# Fitting a nanobody to translation initiation factor 1A

A phenylalanine on a strand of translation initiation factor 1A offers its flat, greasy ring to an approaching protein. Our starting binder, a nanobody, gathers several side chains around that ring and also reaches the neighboring strands, loops and helices.

The target sequence: MINKNKKKQNNPDNEEEQITEARVRFPKKGELFGIIESRLGCGRMNVICSDGKTRIGRVPGKFKRRLWLREADVVIIKKWEFQGDKKGDVLYKYRKSQIGFLKKKNYLKSLNL

The starting nanobody: QVQLVESGGGLVQAGGSLRLSCAASESISDIFAIGWFRQAPGPEREFVATIIIFFGVPYYRNSVKGRFTISRDNAKNTVYLQMNNMKPEDTAVYYCAAPNLKPTPRRRLRWYWGQGTQVTVSS

The two are predicted to dock like this:
Amino acid sequence: MINKNKKKQNNPDNEEEQITEARVRFPKKGELFGIIESRLGCGRMNVICSDGKTRIGRVPGKFKRRLWLREADVVIIKKWEFQGDKKGDVLYKYRKSQIGFLKKKNYLKSLNL
Amino acid sequence: QVQLVESGGGLVQAGGSLRLSCAASESISDIFAIGWFRQAPGPEREFVATIIIFFGVPYYRNSVKGRFTISRDNAKNTVYLQMNNMKPEDTAVYYCAAPNLKPTPRRRLRWYWGQGTQVTVSS
């Protein structure tokens, strides 16, 4: 395992913000925000999703070593092609610092109306 | 724990507009999401719209997309649902709801619900 994200040391306004924004993943088509409601065992969990549905979420095997999920974690879940209203794959977990950063940016944006 | 109070319901003619408000007892900037749900005569409450407060990203039920707009005002701790081009099938009790984000070692995350506000669309 080589590289961490030692990309730039300079803090230029646009490059740093673009890098920071590029590091914050947003749901793609077929994906939703979710919150982990509870763990069900065997790598399954209930996920409250941003479309108002609760799904059984799984972490795909190739991500299991990277995704350690707890209740109240904010995640990205990808709906399954079949039974997508009931099941999905959890692909990403937001760190608390990422949530804090986005709340700050959105707060400033809300003040500008 | 957050308390939610809906207002702005009422009677409106088809094609008309109405704006619902959901006032939160706590700063909404600390709430993951606030959503609107509705219950028509019948057994089930259906999803209408959600805004992910952290990201400012809205989600809509397909049947209201383009007609309804969810928005927020963090300074007023309020989320709005602007309902335009209303139809008789939009008649329902509208509820706002938010998931409980605060850690509770023994409790599952649940949606906290307001008391509801009646919206009636006459033809």

All structures and outcomes here are computed, so each verdict on binding is a prediction, never a measurement. Residues are numbered sequentially along each chain, without an antibody numbering scheme. Mutations are always in the nanobody, mostly in its binding loops, CDR1 to CDR3. Each variant is compared with the parent sequence, the best design up to that point.

## 1. Positions 30 and 109

Aspartate 30, which forms a salt bridge with the target's Lys103, goes to tyrosine. Leucine 109, resting on the target's Ile35 and Ala72, goes to asparagine. The predicted effect is a looser hold.

The variant has no reliable pose. Losing the charge pair or the greasy contact could be responsible, and the parent sequence stays.

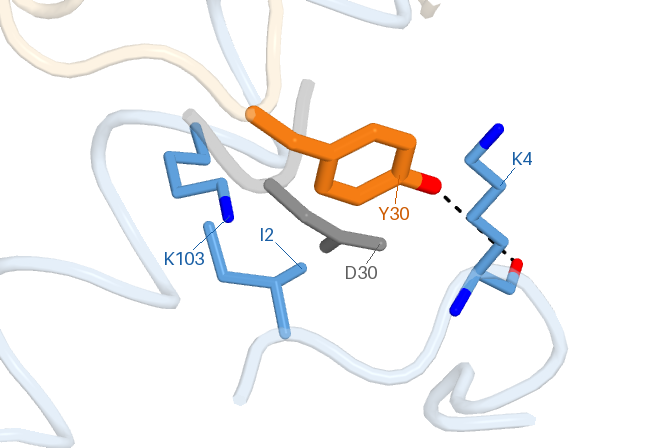
Aspartate 30 to tyrosine near the target's Ile2, Lys4 and Lys103, with the old side chain gray, the new one orange and target residues blue. In every panel, a dashed line is a polar contact in that particular model; only those that persist from model to model count as bonds in the text.

## 2. Positions 32 and 104

The mutations are phenylalanine 32 to serine and threonine 104 to tyrosine. Phe32 covers the target's Phe33, Gly34, Ile35 and Val74, while Thr104 has no lasting contact. This variant is predicted to bind less strongly than the parent sequence.

Its placement is uncertain. Small, polar serine probably leaves that hydrophobic patch uncovered, though the tyrosine may contribute.

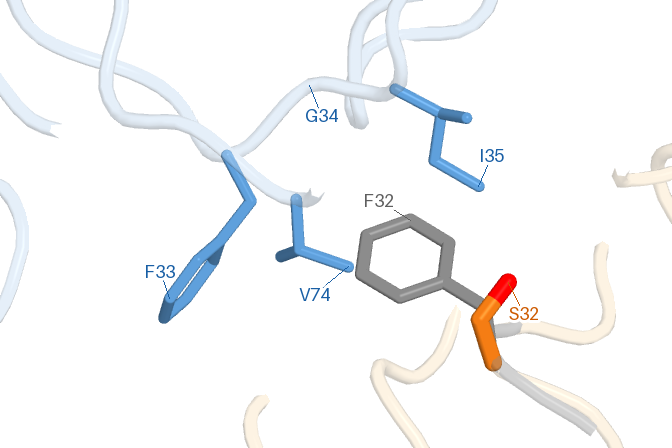
Phenylalanine 32 to serine, laid onto the parent's pose, with the target's Phe33, Gly34, Ile35 and Val74.

## 3. Positions 52, 53 and 55

In CDR2, isoleucine 52 goes to tyrosine, isoleucine 53 to valine and phenylalanine 55 to proline. On the target, Ile52 contacts Phe33 and Ser50, Ile53 grazes Asn106, and Phe55 lies against Phe26, Phe33, Tyr94 and Leu102. Together, the mutations produce a predicted loss in binding.

No trustworthy complex emerges. Tyrosine may crowd its site, or proline may distort the loop.

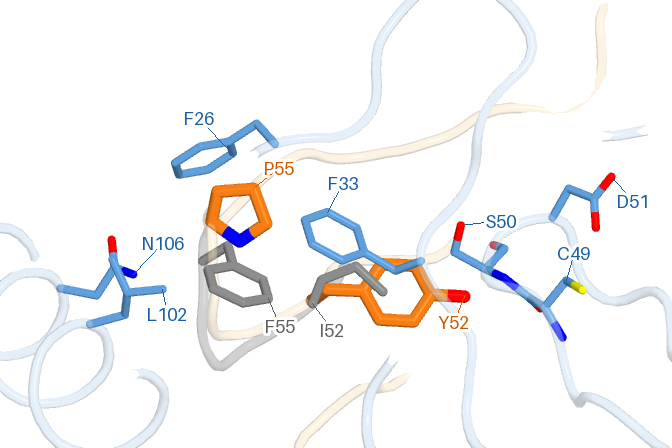
Phenylalanine 55 to proline and isoleucine 52 to tyrosine, laid onto the parent's pose, near the target's Phe26, Phe33, Ser50 and Leu102.

## 4. Positions 52 and 108

Isoleucine 52, against the target's Phe33 and Ser50, goes to valine. Arginine 108, which only brushes the target's Glu37 and Ser38, goes to proline. With these mutations, recognition is expected to improve.

Val52 keeps only the Phe33 contact, Pro108 holds nothing steadily, and the binder's Arg72 loses its hydrogen bond and packing with the target's Asn106. The contacts don't explain the gain, although proline might usefully stiffen CDR3. This becomes the parent sequence.

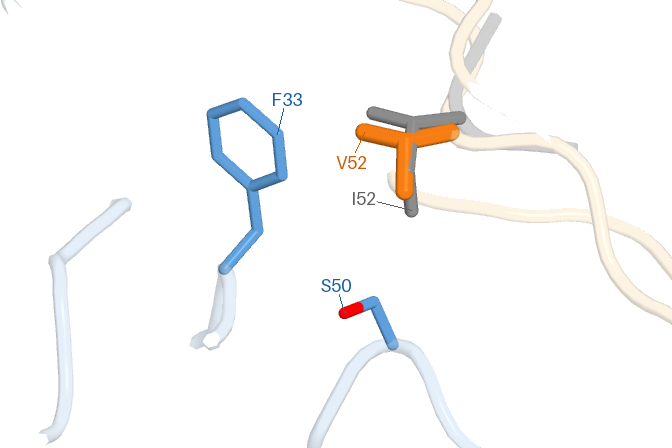
Isoleucine 52 to valine beside the target's Phe33 and Ser50.

## 5. Positions 28, 109 and 110

Isoleucine 28 goes to leucine, leucine 109 to threonine and arginine 110 to glycine. Only Leu109 has steady contacts, now with the target's Ile35, Glu37 and Ile48. Make these mutations and predicted binding goes up.

Thr109 packs against the target's Ile35, Glu37 and Glu71, hydrogen bonding to Glu71 through both backbone and side chain. Gly110 skims the surface, and Leu28 stays clear. The binder's Pro103 also reaches Glu71, and its Asn74 gains a hydrogen bond to the target's Ser110.

Threonine's methyl and hydroxyl plausibly suit this border between greasy and acidic surface, but the credit is shared. All three mutations carry forward.

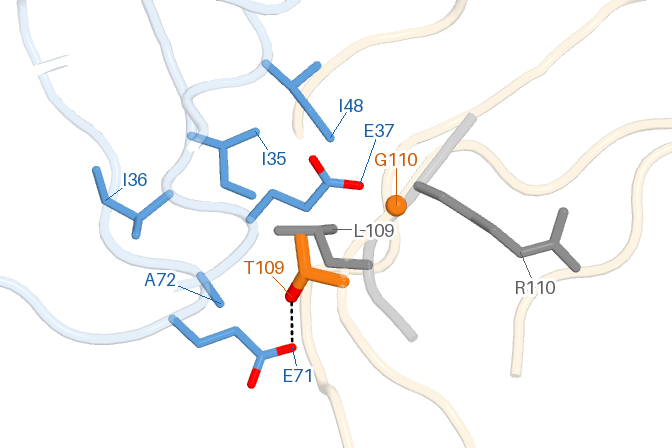
Leucine 109 to threonine and arginine 110 to glycine, with the target's Ile35, Glu37, Ile48 and Glu71.

## 6. Positions 29, 55 and 59

Serine 29 goes to aspartate, phenylalanine 55 to leucine and tyrosine 59 to leucine. On the target, Ser29 grazes Lys103 and Phe55 contacts Phe26, Phe33 and Leu102. Tyr59 lies along the target's Leu32, Ser50 and Asp51, hydrogen bonding to Ser50. The modeled hold is far looser.

The pose is unreliable. Leucine lacks Tyr59's ring and hydroxyl, which is one possible cause among several.

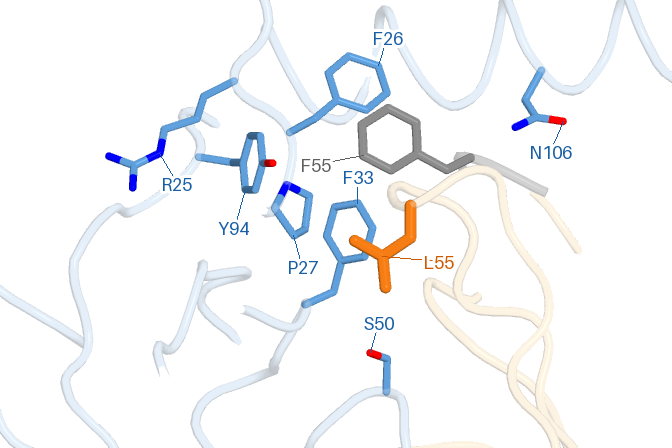
Phenylalanine 55 to leucine, laid onto the parent's pose, near the target's Phe26, Phe33 and Tyr94.

## 7. Positions 55 and 99

Phenylalanine 55, against the target's Phe26, Phe33 and Leu102, goes to histidine. Proline 99, against the target's Ile35 and Ile48, goes to serine. The variant is predicted to bind much less strongly.

It cannot be placed with confidence. Both mutations bring polarity to hydrophobic surfaces, and serine may also relax CDR3.

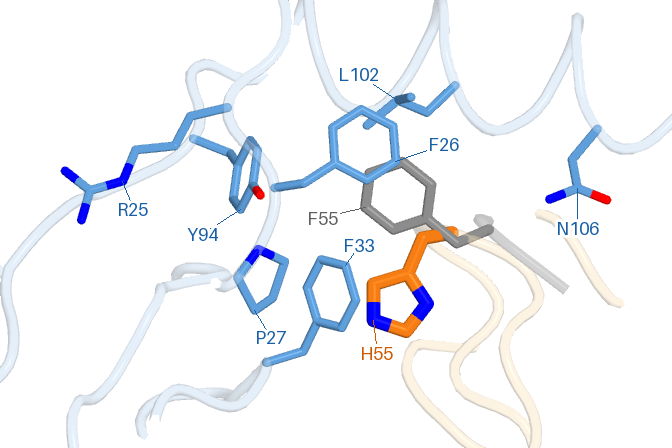
Phenylalanine 55 to histidine, laid onto the parent's pose, near the target's Phe26, Phe33 and Leu102.

## 8. Positions 32, 54 and 103

Phenylalanine 32 goes to valine, phenylalanine 54 to tyrosine and proline 103 to leucine. Phe32 covers the patch around the target's Gly34, and Pro103 meets the target's Glu71 and Ala72. Phe54 nestles among the target's Val74, Ile99, Leu102 and Lys103, its backbone hydrogen bonded to Asn106. The combination brings a large predicted loss.

There is no dependable pose. Valine may be too small for its patch, or tyrosine's hydroxyl unwelcome in greasy surroundings.

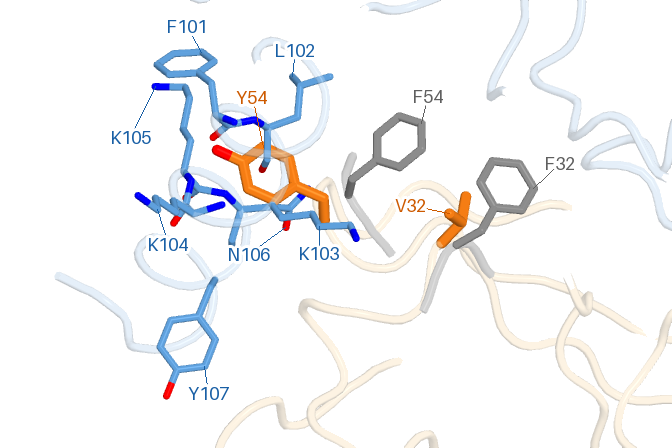
Phenylalanine 54 to tyrosine and phenylalanine 32 to valine, laid onto the parent's pose, with the target's Leu102, Lys103 and Asn106.

## 9. Position 32

Phenylalanine 32 to tyrosine adds only a hydroxyl to the ring covering the target's Phe33, Gly34, Ile35 and Val74. With this mutation, recognition is expected to deteriorate sharply.

No convincing pose remains, and here the mutation stands alone. Glycine's missing side chain lets a ring lie close, perhaps leaving neither room nor a partner for a hydroxyl. Together with the serine and valine variants, this suggests a snug, nonpolar fit.

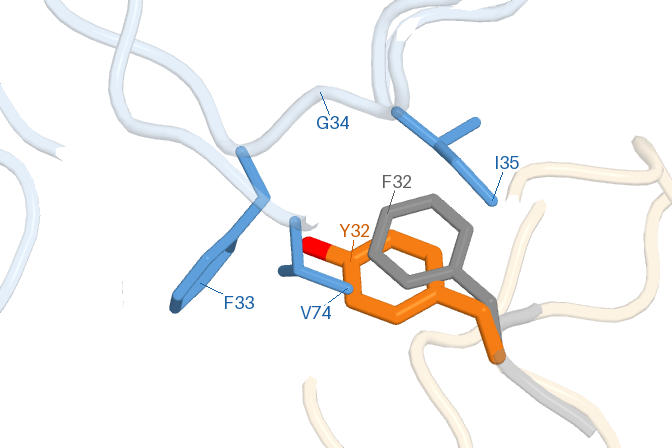
Phenylalanine 32 to tyrosine, laid onto the parent's pose, against the target's Phe33, Gly34, Ile35 and Val74.

## 10. Positions 109 and 111

Threonine 109, which touches the target's Ile35 and Glu37 and bonds to its Glu71, goes to glutamate. Tryptophan 111, on the target's Ile48, goes to tyrosine. Make both mutations and predicted binding drops steeply.

Tyr111 still reaches Ile48, but Glu109 retains only Glu37. The binder's Pro103 leaves Glu71, and its Thr50 and Asn74 lose hydrogen bonds to the target. Repulsion among glutamates is a likely cause, though the smaller ring may matter too.

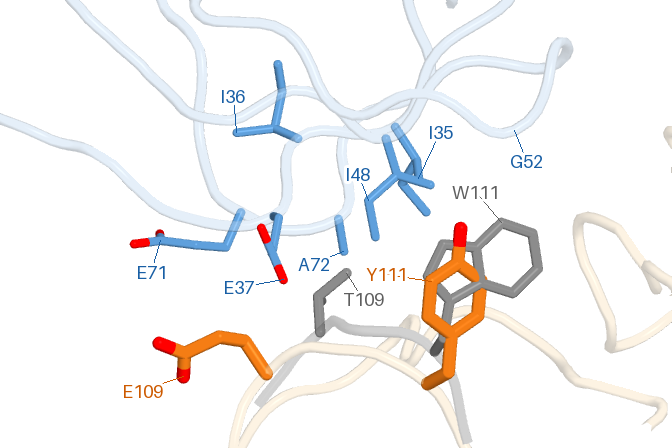
Threonine 109 to glutamate and tryptophan 111 to tyrosine, with the target's Ile35, Glu37, Ile48 and Glu71.

## 11. Positions 52, 55 and 59

Valine 52 goes to alanine, phenylalanine 55 to tyrosine and tyrosine 59 to isoleucine. Val52 and Phe55 share the target's Phe33, while Tyr59 packs and hydrogen bonds at the target's Ser50. The predicted grip is far weaker.

The modeled position is doubtful. Trimming residues 52 and 59 may thin the packing, but no mutation can be singled out.

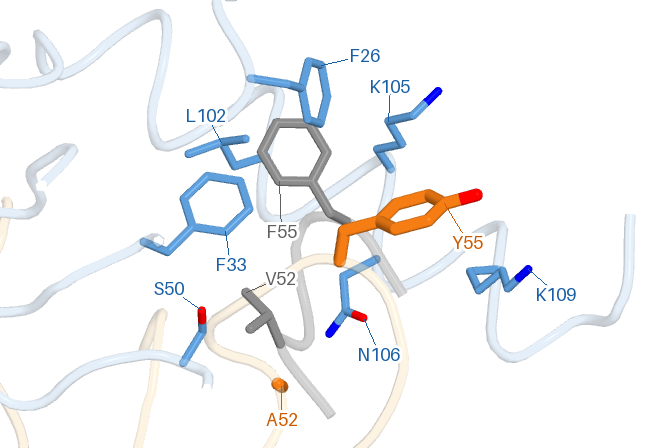
Phenylalanine 55 to tyrosine and valine 52 to alanine, near the target's Phe26, Phe33, Ser50 and Leu102.

## 12. Positions 109 and 110

Threonine 109, bonded to the target's Glu71, goes to phenylalanine. Glycine 110, skimming the target's Glu37 and Ile48, goes to lysine. In the model, this variant binds far less strongly.

Phe109 spreads over the target's Ile35, Ile36, Glu37 and Ile48, while Lys110 finds no steady partner. The binder's residues 103 and 109 both lose Glu71. The new packing apparently cannot make up for that loss or for replacing glycine.

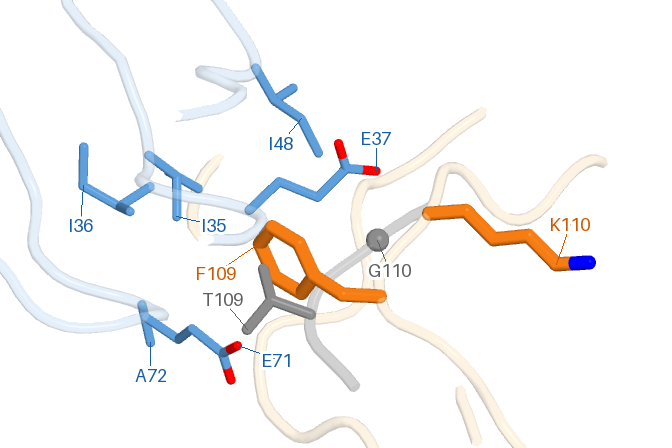
Threonine 109 to phenylalanine and glycine 110 to lysine, with the target's Ile35, Ile36, Glu37, Ile48 and Glu71.

## 13. Position 110

Glycine 110 to arginine restores the starting residue at a spot that just brushes the target's Glu37 and Ile48. Introduced into the parent sequence, it produces a predicted loss in binding.

Arginine makes the same faint contacts, and the binder's Phe37 picks up the target's Gly52. However, the binder's Thr109 loses its hydrogen bonds to the target's Glu71, and Pro103 slips off it too. Glycine probably helps indirectly, allowing a backbone shape that positions its neighbors.

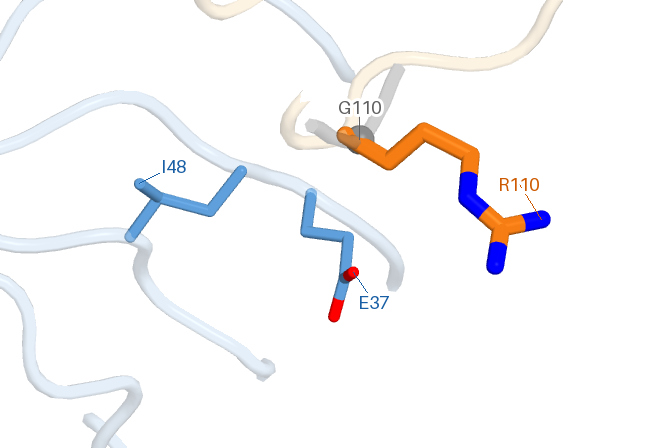
Glycine 110 to arginine beside the target's Glu37 and Ile48.

## 14. Positions 50, 55 and 103

Threonine 50 goes to alanine, phenylalanine 55 to leucine and proline 103 to tyrosine. On the target, Thr50 hydrogen bonds to Ser50's backbone, Phe55 contacts Phe26, Phe33 and Leu102, and Pro103 meets Glu71 and Ala72. Recognition is expected to worsen greatly.

The complex is too uncertain to read. Alanine cannot supply threonine's hydrogen bond, though either companion mutation could be responsible.

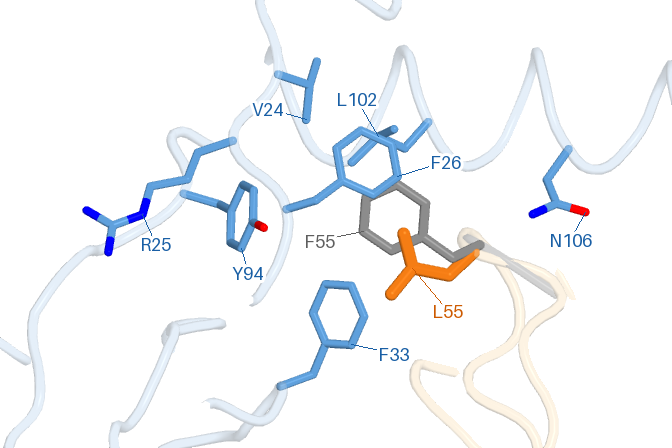
Phenylalanine 55 to leucine, laid onto the parent's pose, with the target's Phe26, Phe33, Tyr94 and Leu102.

## 15. Position 55

Phenylalanine 55 to alanine replaces the ring touching the target's Phe26, Phe33 and Leu102 with a methyl group. Make this mutation alone and predicted binding rises.

Ala55 keeps Phe33 and gains a backbone hydrogen bond to the target's Asn106. The binder's Phe54, Val57 and Phe37 newly reach the target's Tyr94, Phe26 and Gly52, respectively. In exchange, the binder's Tyr59 loses its hydrogen bond, and Pro103 leaves the target's Glu71 and Ala72.

A small side chain may let CDR2 settle closer. Earlier replacements here were larger and came with other mutations, so they never showed that the ring was needed. Ala55 joins the parent sequence.

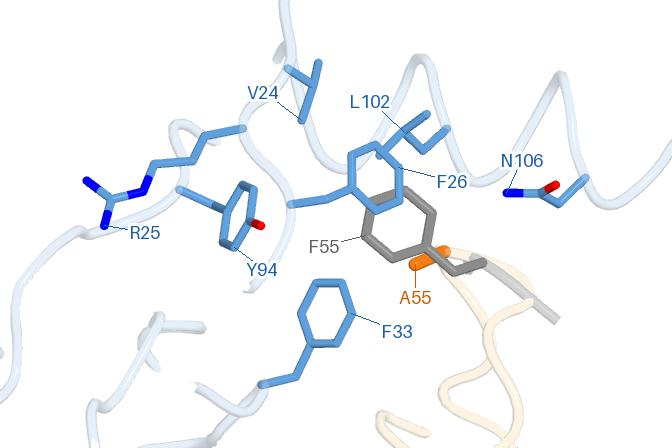
Phenylalanine 55 to alanine, near the target's Phe26, Phe33, Tyr94, Leu102 and Asn106.

## 16. Positions 54, 57 and 59

Phenylalanine 54 goes to lysine, valine 57 to arginine and tyrosine 59 to leucine. All touch the target's Phe33. On the target, Phe54 also reaches Val74, Tyr94, Ile99, Leu102 and Lys103, Val57 meets Phe26, and Tyr59 meets Leu32 and Ser50. The predicted hold is much looser.

No credible pose appears. Positive charges probably suit this greasy surface poorly, especially beside the target's Lys103. The parent sequence stays.

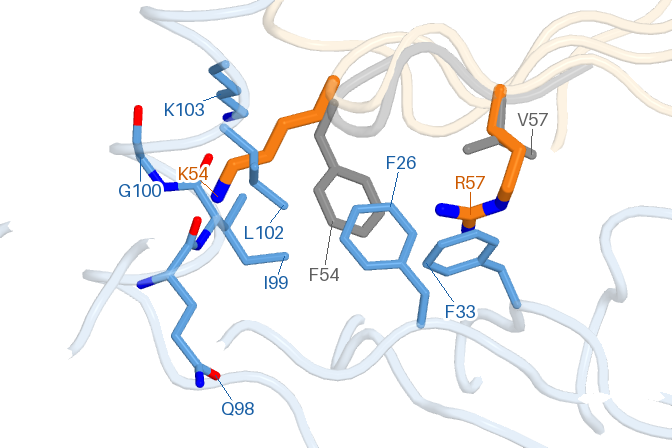
Phenylalanine 54 to lysine and valine 57 to arginine, laid onto the parent's pose, near the target's Phe26, Phe33, Ile99 and Lys103.

## What this target wants

Variant 15 is the best design, with a confidently modeled interface and far better predicted binding than the start. It carries Leu28, Val52, Ala55, Pro108, Thr109 and Gly110.

Its sequence: QVQLVESGGGLVQAGGSLRLSCAASESLSDIFAIGWFRQAPGPEREFVATIVIFAGVPYYRNSVKGRFTISRDNAKNTVYLQMNNMKPEDTAVYYCAAPNLKPTPRRPTGWYWGQGTQVTVSS

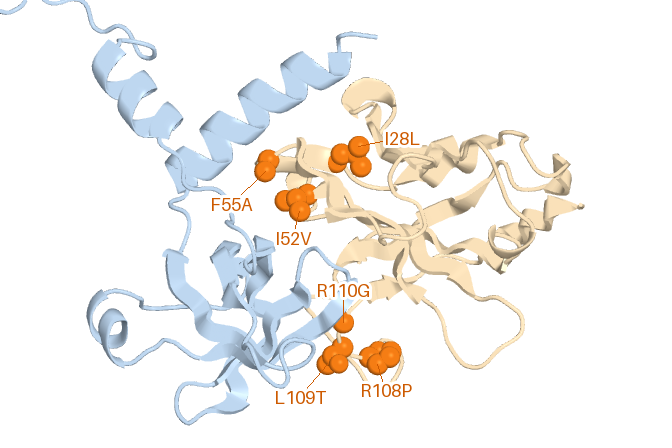
The final complex, with the target pale blue, the binder pale orange and side chains that differ from the start as orange spheres.

The predictions favor nonpolar packing around the target's Phe33. On the binder, that means phenylalanine at 32, another at 54 reaching the target's Ile99 and Leu102, compact valines at 52 and 57, and Tyr59's ring alongside. Alanine at 55 appears to let the loop fit closely, with backbone hydrogen bonds from residues 54 and 55 to the target's Asn106. The preferences at 32 and 55 rest on single mutations, while the others are inferred from combinations.

In CDR3, the models keep Pro99, Leu101 and Trp111 over the target's Ile35 and Ile48, and prefer glycine at 110. Threonine is favored at 109, although its bonds to the target's Glu71 do not persist in the final model.

The predictions argue against a hydroxyl or a smaller side chain at binder position 32 and against arginine at 110. More tentatively, they discourage positive charge at 54 and 57, an aliphatic residue at 59, and an acid or bulky ring at 109.